Shaping a nanobody against an Mrr domain protein

The target is a type IV restriction endonuclease Mrr domain-containing protein from Bythopirellula polymerisocia, possibly a single domain of it: MNGGYIHDRNILDPLVHAFQETGAKVQLQSRSHSAGHIGYCDLTARFPDGLFVAVEIEMTTRRIANDIQKAIDLGADELWVVVPNQKVLRASRQRLQQLAPGPDVPVFILTLPQALKRVSDCIPLL

The starting binder is this nanobody: QVQLVESGGGLVQAGDSLRLSCAASGLIFSLRTMGWFRQAPGREREFVASIFLPKGRTYGTDSVKGRFAISRDNAKNTMYLQMNSLKPEDTAVYYCAATDTSDPTSEYDYWGQGTQVTVSS

This is the structural model for those sequences.
């Protein structure tokens, strides 16, 4: 049995709470549509100002390319890839650089503390 | 490779405005993010603002929100930083940077020489 639905509740639950504190509408296991395929991202958040974020929690680098495609299919304005530690963060950034030129969607590789700060600081310049 | 050349720095008084320019040349078609960093004497270089080139989304540090605006002229391959309501604490060498990755917060691969901005009180 593949038990990969929840990769780490210690990451997912704080993120959901933080998004909801901003007034964002959170959807868990959001469906994406892509050329006859249905995929799920771990969550999406839609802020009151209209910013639409797809979030994927990753313990390795293996699914980053698929995460990017799912974010594009969802029409997300940004993809956040939230990782458990600095080691996975560095490896994920290296993986993203190997996809250069990068995708046409902003991709943030974040630890949980960085993601929580970004939820608080998610205000566009001007 | 990519070359970045900053211009527009200078000495101004508190409250003044200044516009920095960053001209990009070379293999620029793969660039995904451009940004501005600054470094005051004795301090670590810090992020100021960035623009995600494909969609034009901008990001900025809290200390400059509402005062600085980043933009790009695609025809001239030039990024700008409009700096309004300048304060003495904005005094620094300002660096243009670019990367071909789509993470606006990652380390940047290409750097300009820097341009000095000095704000007197």
């Amino acid at each position: 049995m593949n038990g990969g639905y929840i990769h780490d509740r210690n990451i997912l639950d704080p993120l959901v709470h933080a998004f909801q504190e901003t007034g964002a509408k959170v959807q868990l296991q959001s469906r994406s549509h892509s050329a006859g395929h249905i995929g799920y991202c771990d969550l999406t958040a839609r802020f009151p100002d209209g910013l639409f974020v797809a979030v994927e929690i990753e313990m390795t680098t293996r699914r980053i390319a698929n995460d990017i495609q799912k974010a594009i299919d969802l029409g997300a304005d940004e993809l956040w890839v939230v990782v458990p530690n600095q080691k996975v963060l560095r490896a994920s950034r290296q993986r993203l650089q190997q996809l250069a030129p990068g995708p046409d969607v902003p991709v943030f590789i974040l630890t949980l503390p960085q993601a929580l700060k970004r939820v608080s600081d998610c205000i566009p310049l001007l | 490779q990519v070359q970045l050349v900053e211009s527009g720095g200078g000495l101004v008084q508190a409250g003044d405005s200044l516009r920095l320019s960053c001209a990009a040349s070379g293999l620029i078609f793969s660039l995904r993010t451009m940004g501005w960093f600054r470094q005051a004497p004795g301090r670590e270089r810090e992020f100021v603002a960035s623009i995600f080139l494909p969609k034009g989304r901008t990001y900025g540090t809290d200390s400059v929100k509402g005062r600085f605006a980043i933009s790009r002229d695609n025809a001239k391959n030039t990024m700008y930083l409009q700096m309004n309501s300048l304060k003495p604490e904005d005094t620094a060498v300002y660096y243009c940077a670019a990367t071909d990755t789509s993470d606006p917060t990652s380390e940047y691969d290409y750097w300009g020489q820097g341009t000095q901005v000095t704000v007197s009180s």

Residues are numbered sequentially along each chain, without an antibody scheme. All structures and binding effects here are inferred by computation, and none has been measured.

The site centers on the target's A100–P106 loop, beside strands carrying E78 and V107–I109 and helices carrying R93, L96, Q97, K117 and R118. The binder's CDR1 meets the loop, CDR2 reaches from the loop to E78, and CDR3 runs along the loop and the V107 strand. Each candidate makes replacements in the reference, the best design so far.

What do D100Y and D103Y do in CDR3? Predicted affinity increases. Binder position 100 keeps its backbone hydrogen bond to target G102, while its packing shifts from A100 to P101. Binder Y103 trades a salt bridge with target R93 for a hydrogen bond, lies against R93, L96, F108 and I109, and bonds to the I109 backbone. Aromatic rings plausibly suit these largely nonpolar surfaces, though neither replacement can be credited alone. This candidate becomes the reference.

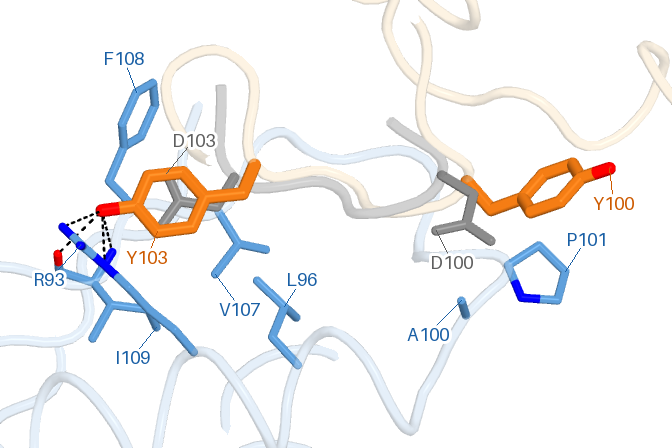
D103Y and D100Y, with old side chains in gray, new ones in orange, and target residues including R93, P101 and F108 in blue. Here and below, any dashes link polar atoms that lie close in one sampled model; the description keeps to bonds found in a majority of the models.

How do T105E and E107P fare? The pair is computed to be unfavorable. Binder T105 only grazed target F108, whereas E105 forms a salt bridge with R93. Binder position 107, previously without a steady contact, now brushes target Q97, but binder Y103 loses its bond to the I109 backbone. Proline may constrain CDR3 awkwardly, or the glutamate may disturb the arrangement around R93. The reference stays.

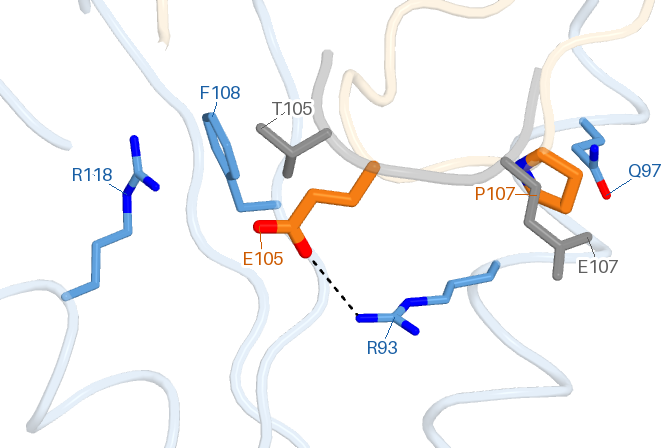
T105E and E107P with target R93, Q97, F108 and R118.

What happens with L31N, R32K and T105E? Predicted affinity decreases sharply, and the binder has no reliable placement. In the reference, binder L31 has no steady contact, T105 skims target F108, and R32 both bonds to the G102 backbone and pairs with D104. Lysine keeps the charge but offers fewer hydrogen-bonding directions. With no dependable new contacts to inspect, the cause remains open.

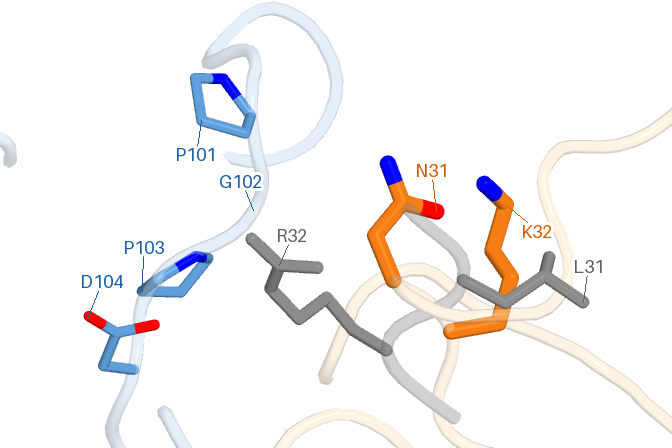
R32K and L31N beside target P101, G102, P103 and D104.

Where do F52W, Y59F and T101N lead? They are computed to be strongly unfavorable, leaving the pose uncertain. Binder F52 rested on target D104, V105 and P106, where tryptophan may be too bulky. Phenylalanine at binder position 59 lacks the hydroxyl that bonded to target E78, and asparagine at 101 changes the side chain lying on Q97. Any of these could contribute.

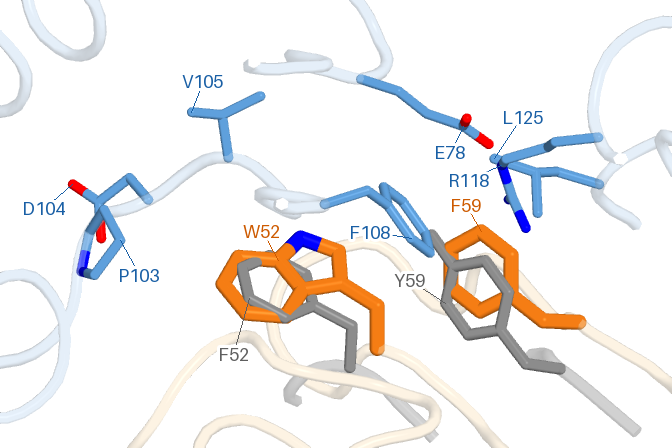
F52W and Y59F with target residues including E78, D104, V105 and F108.

And R32K with Y100E and T101S? Predicted affinity decreases. Binder K32 preserves the links to target G102 and D104, so lysine can fill that role. Binder E100 keeps its backbone bond but no longer covers target P101, S101 leaves Q97, and binder S30 also loses P101. A new bond from binder K55 to the target's A76 backbone accompanies these losses, but the reduced packing probably outweighs it.

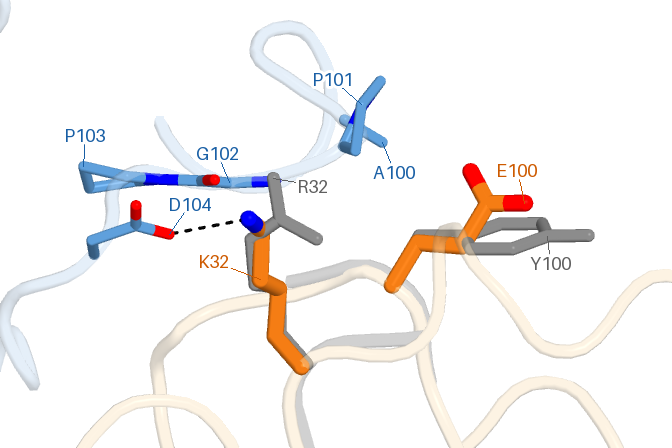
R32K and Y100E along the target loop from A100 to D104.

What follows from F52Y and R57N in CDR2? Predicted affinity falls steeply, and no convincing pose emerges. Tyrosine adds a hydroxyl to the ring that lay against target D104–P106, perhaps where there is no room for it. Asparagine shortens and neutralizes the binder side chain that met acidic target E78. The two effects cannot be separated.

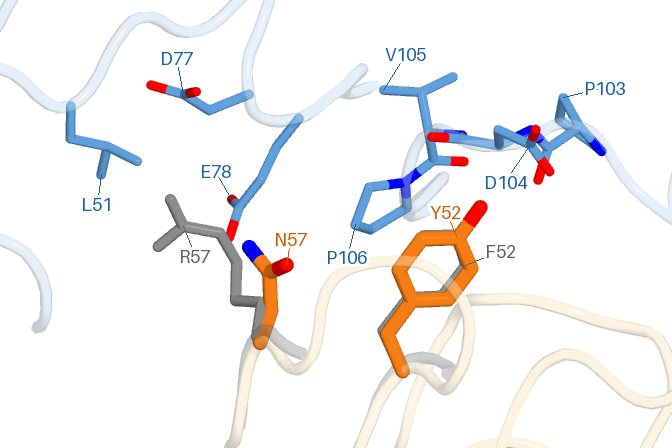
F52Y and R57N, overlaid on the reference pose, near target E78 and D104–P106.

How does the design respond to F52V, Y103F and S106R? The set is computed to be highly unfavorable, with no settled binding position. Valine offers the target loop less surface than binder F52 did. Binder F103 cannot make tyrosine's side-chain hydrogen bonds, and R106 puts a positive charge where serine brushed target R93. Lost packing and charge repulsion are both plausible.

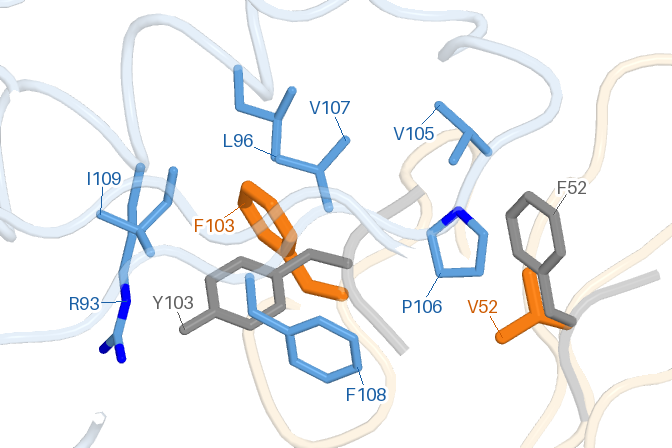
Y103F and F52V, overlaid on the reference pose, with target R93, L96 and V105–I109.

What about R57Y, Y59R and Y103R? Predicted affinity drops greatly, and the complex cannot be placed with confidence. Exchanging the residues at binder positions 57 and 59 keeps the same chemical groups but changes how they could reach target E78 and F108. Binder R103 also brings a like charge toward target R93, which may repel it.

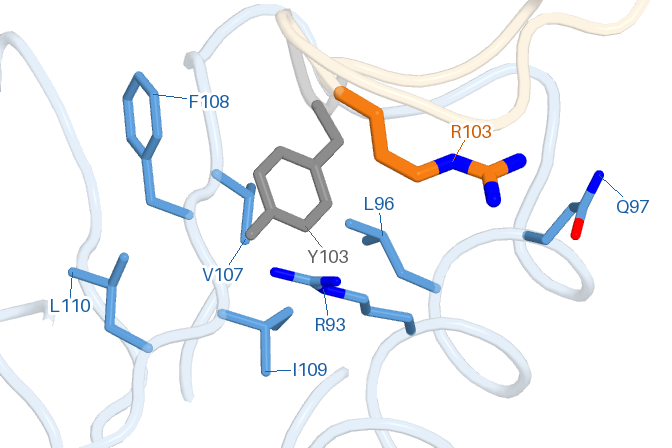
Y103R, overlaid on the reference pose, with target residues including R93, L96, F108 and I109.

What is the effect of Y100R, T101S and Y103D? Predicted affinity is essentially unchanged. Binder R100 only grazes target G102, and S101 makes light contact with L96 and Q97. Binder D103 restores the salt bridge to target R93 while touching V107 and F108 and bonding to the I109 backbone, and binder T105 gains a bond to R93. These polar contacts may offset the thinner packing on the loop. The reference is retained.

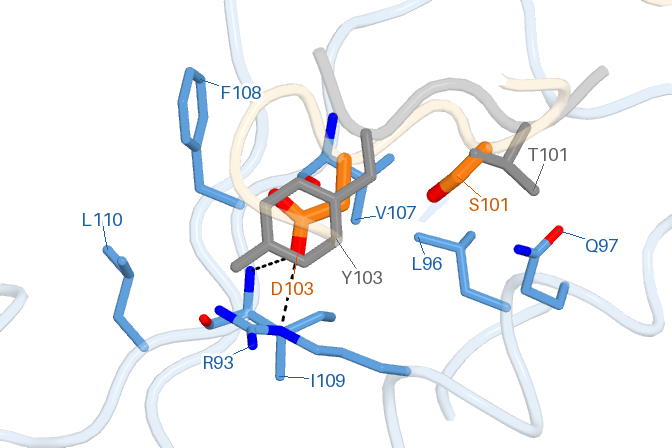
Y103D and T101S with target residues including R93, L96, Q97 and I109.

How do T101S, Y103D and S106G compare? The computed effect is about neutral. Binder D103 replaces tyrosine's broad contact with a salt bridge to target R93, S101 loosens on Q97, and G106 gives up a faint touch on R93. Binder K65 newly meets target L125. Aspartate again appears a workable partner for R93, but the reference does not change.

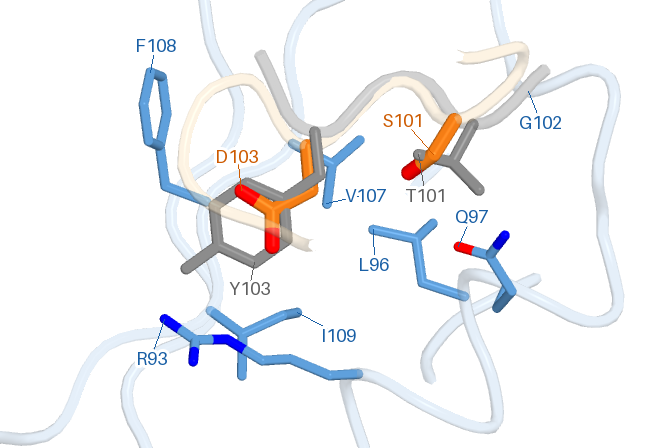
Y103D and T101S near target R93, Q97, V107 and F108.

What comes of R57K and P104I? Together they are computed to be unfavorable. Binder K57 only skims target L51 and E78, while I104 covers P106 and F108 as proline did. Binder K55 and E107 gain contacts, but S102 loses its packing on target G102 and Y103 its bond to I109. Proline's rigidity may have helped position its CDR3 neighbors, although the looser contact with E78 could also matter.

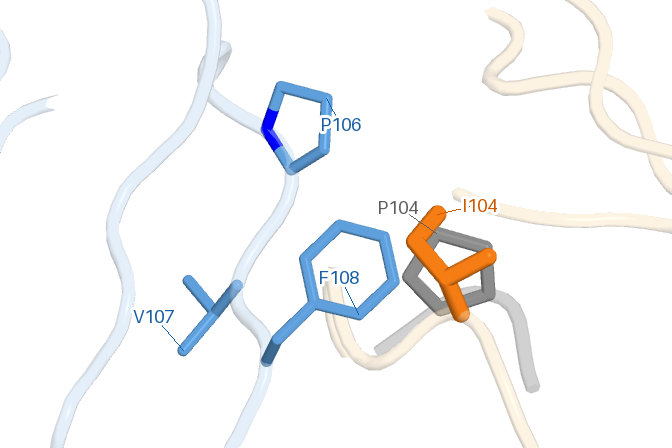
P104I against target P106, V107 and F108.

What do S102Q and D109K bring? A large decrease in predicted affinity, with no trustworthy pose. Binder S102 nestled against target G102 and P103 and bonded to the backbones of P103 and V107, an arrangement that may leave no space for glutamine. Binder D109 bonded to target Q97, and lysine reverses its charge.

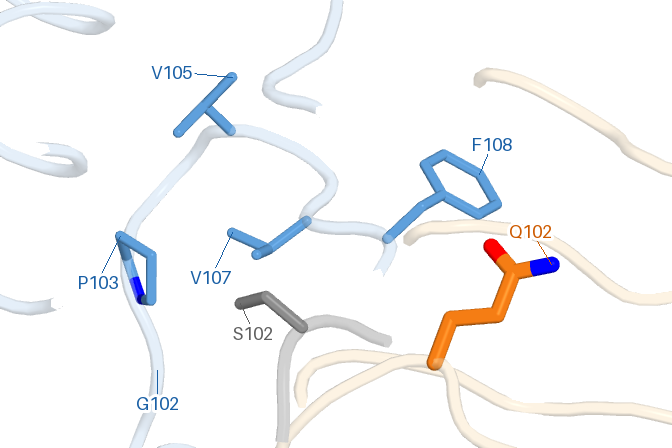
S102Q, overlaid on the reference pose, with target residues including G102, P103 and V107.

How do S30A, F52L and S106M turn out? Predicted affinity decreases markedly, and the binder's placement is unresolved. Binder S30 touched target P101, F52 covered D104–P106, and S106 brushed R93. Leucine stays hydrophobic but lacks a flat ring. Larger, smaller and more polar residues at binder position 52 have all accompanied large predicted losses, suggesting a close fit for phenylalanine, though each came with other replacements.

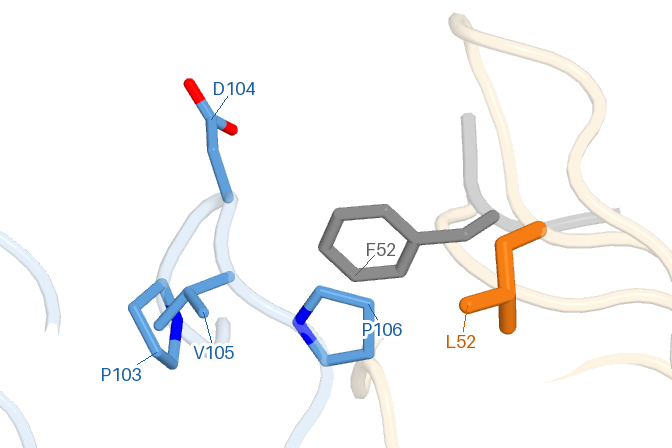
F52L beside target P103, D104, V105 and P106.

What results from T33A, T105E and S106G? This combination is computed to be favorable. Binder E105 now lies against target F108 and forms a salt bridge with R118, and binder T101 gains contact with L96. Neither A33 nor G106 steadily touches the target. T105E also appeared in unfavorable candidates, once paired with R93, so its value may depend on its neighbors. Glycine might let CDR3 direct it toward R118. This candidate becomes the reference.

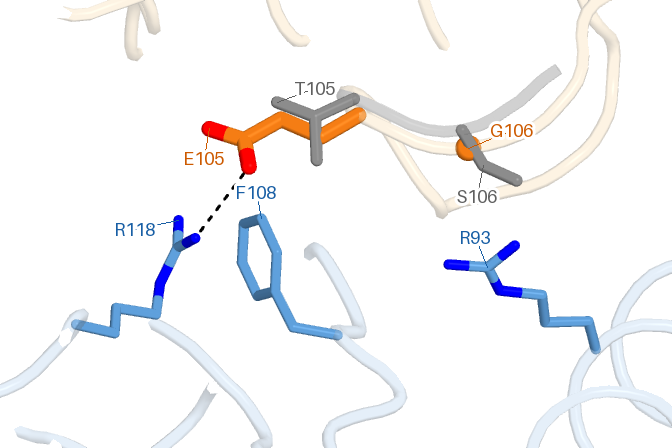
T105E and S106G with target R93, F108 and R118.

What changes with P54M, Y59S and E105F? Predicted affinity decreases severely, and no reliable pose remains. Methionine removes the rigid binder proline that rested on target D104. Serine is probably too short to reach target E78 and F108 as binder Y59 did, and phenylalanine cannot form a salt bridge with R118. The reference stands.

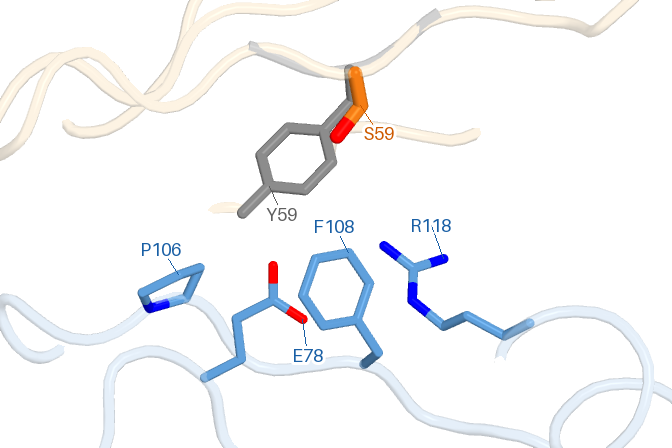
Y59S, overlaid on the reference pose, with target E78, P106, F108 and R118.

The best design overall carries T33A, D100Y, D103Y, T105E and S106G. It has a confidently modelled interface and much higher predicted affinity than the start.

Its sequence is: QVQLVESGGGLVQAGDSLRLSCAASGLIFSLRAMGWFRQAPGREREFVASIFLPKGRTYGTDSVKGRFAISRDNAKNTMYLQMNSLKPEDTAVYYCAATYTSYPEGEYDYWGQGTQVTVSS

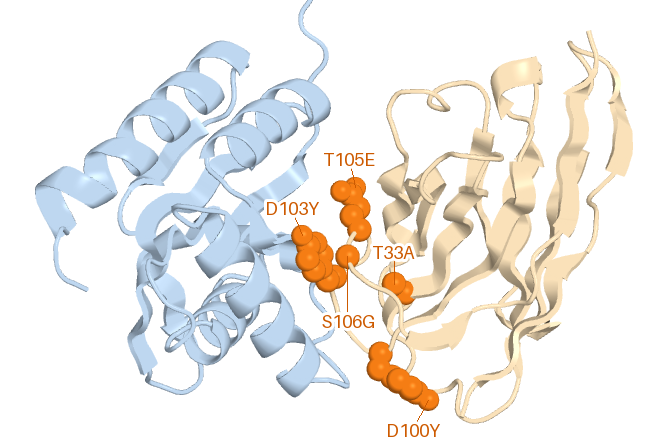
The final complex, with the target in pale blue, the binder in pale orange, and side chains that differ from the start as orange spheres.

The predictions favor a binder that fits the target's A100–P106 loop closely, with Y100 on P101, a positive side chain at binder position 32 facing D104, F52 and P54 against the D104–P106 stretch, and a small S102 bonding to the target backbone. Beside the loop, they favor binder R57 and Y59 at target E78, and rigid P104 on P106 and F108. Binder position 103 suits a partner for target R93, either a broadly packing tyrosine or an aspartate, while E105 suits target R118 in the company of A33 and G106.

Because replacements always came in groups, the cautions are inferences. The predictions argue against altering binder F52, removing the Y59 hydroxyl, enlarging S102, moving proline out of position 104 or into 107, and placing positive charge near target R93.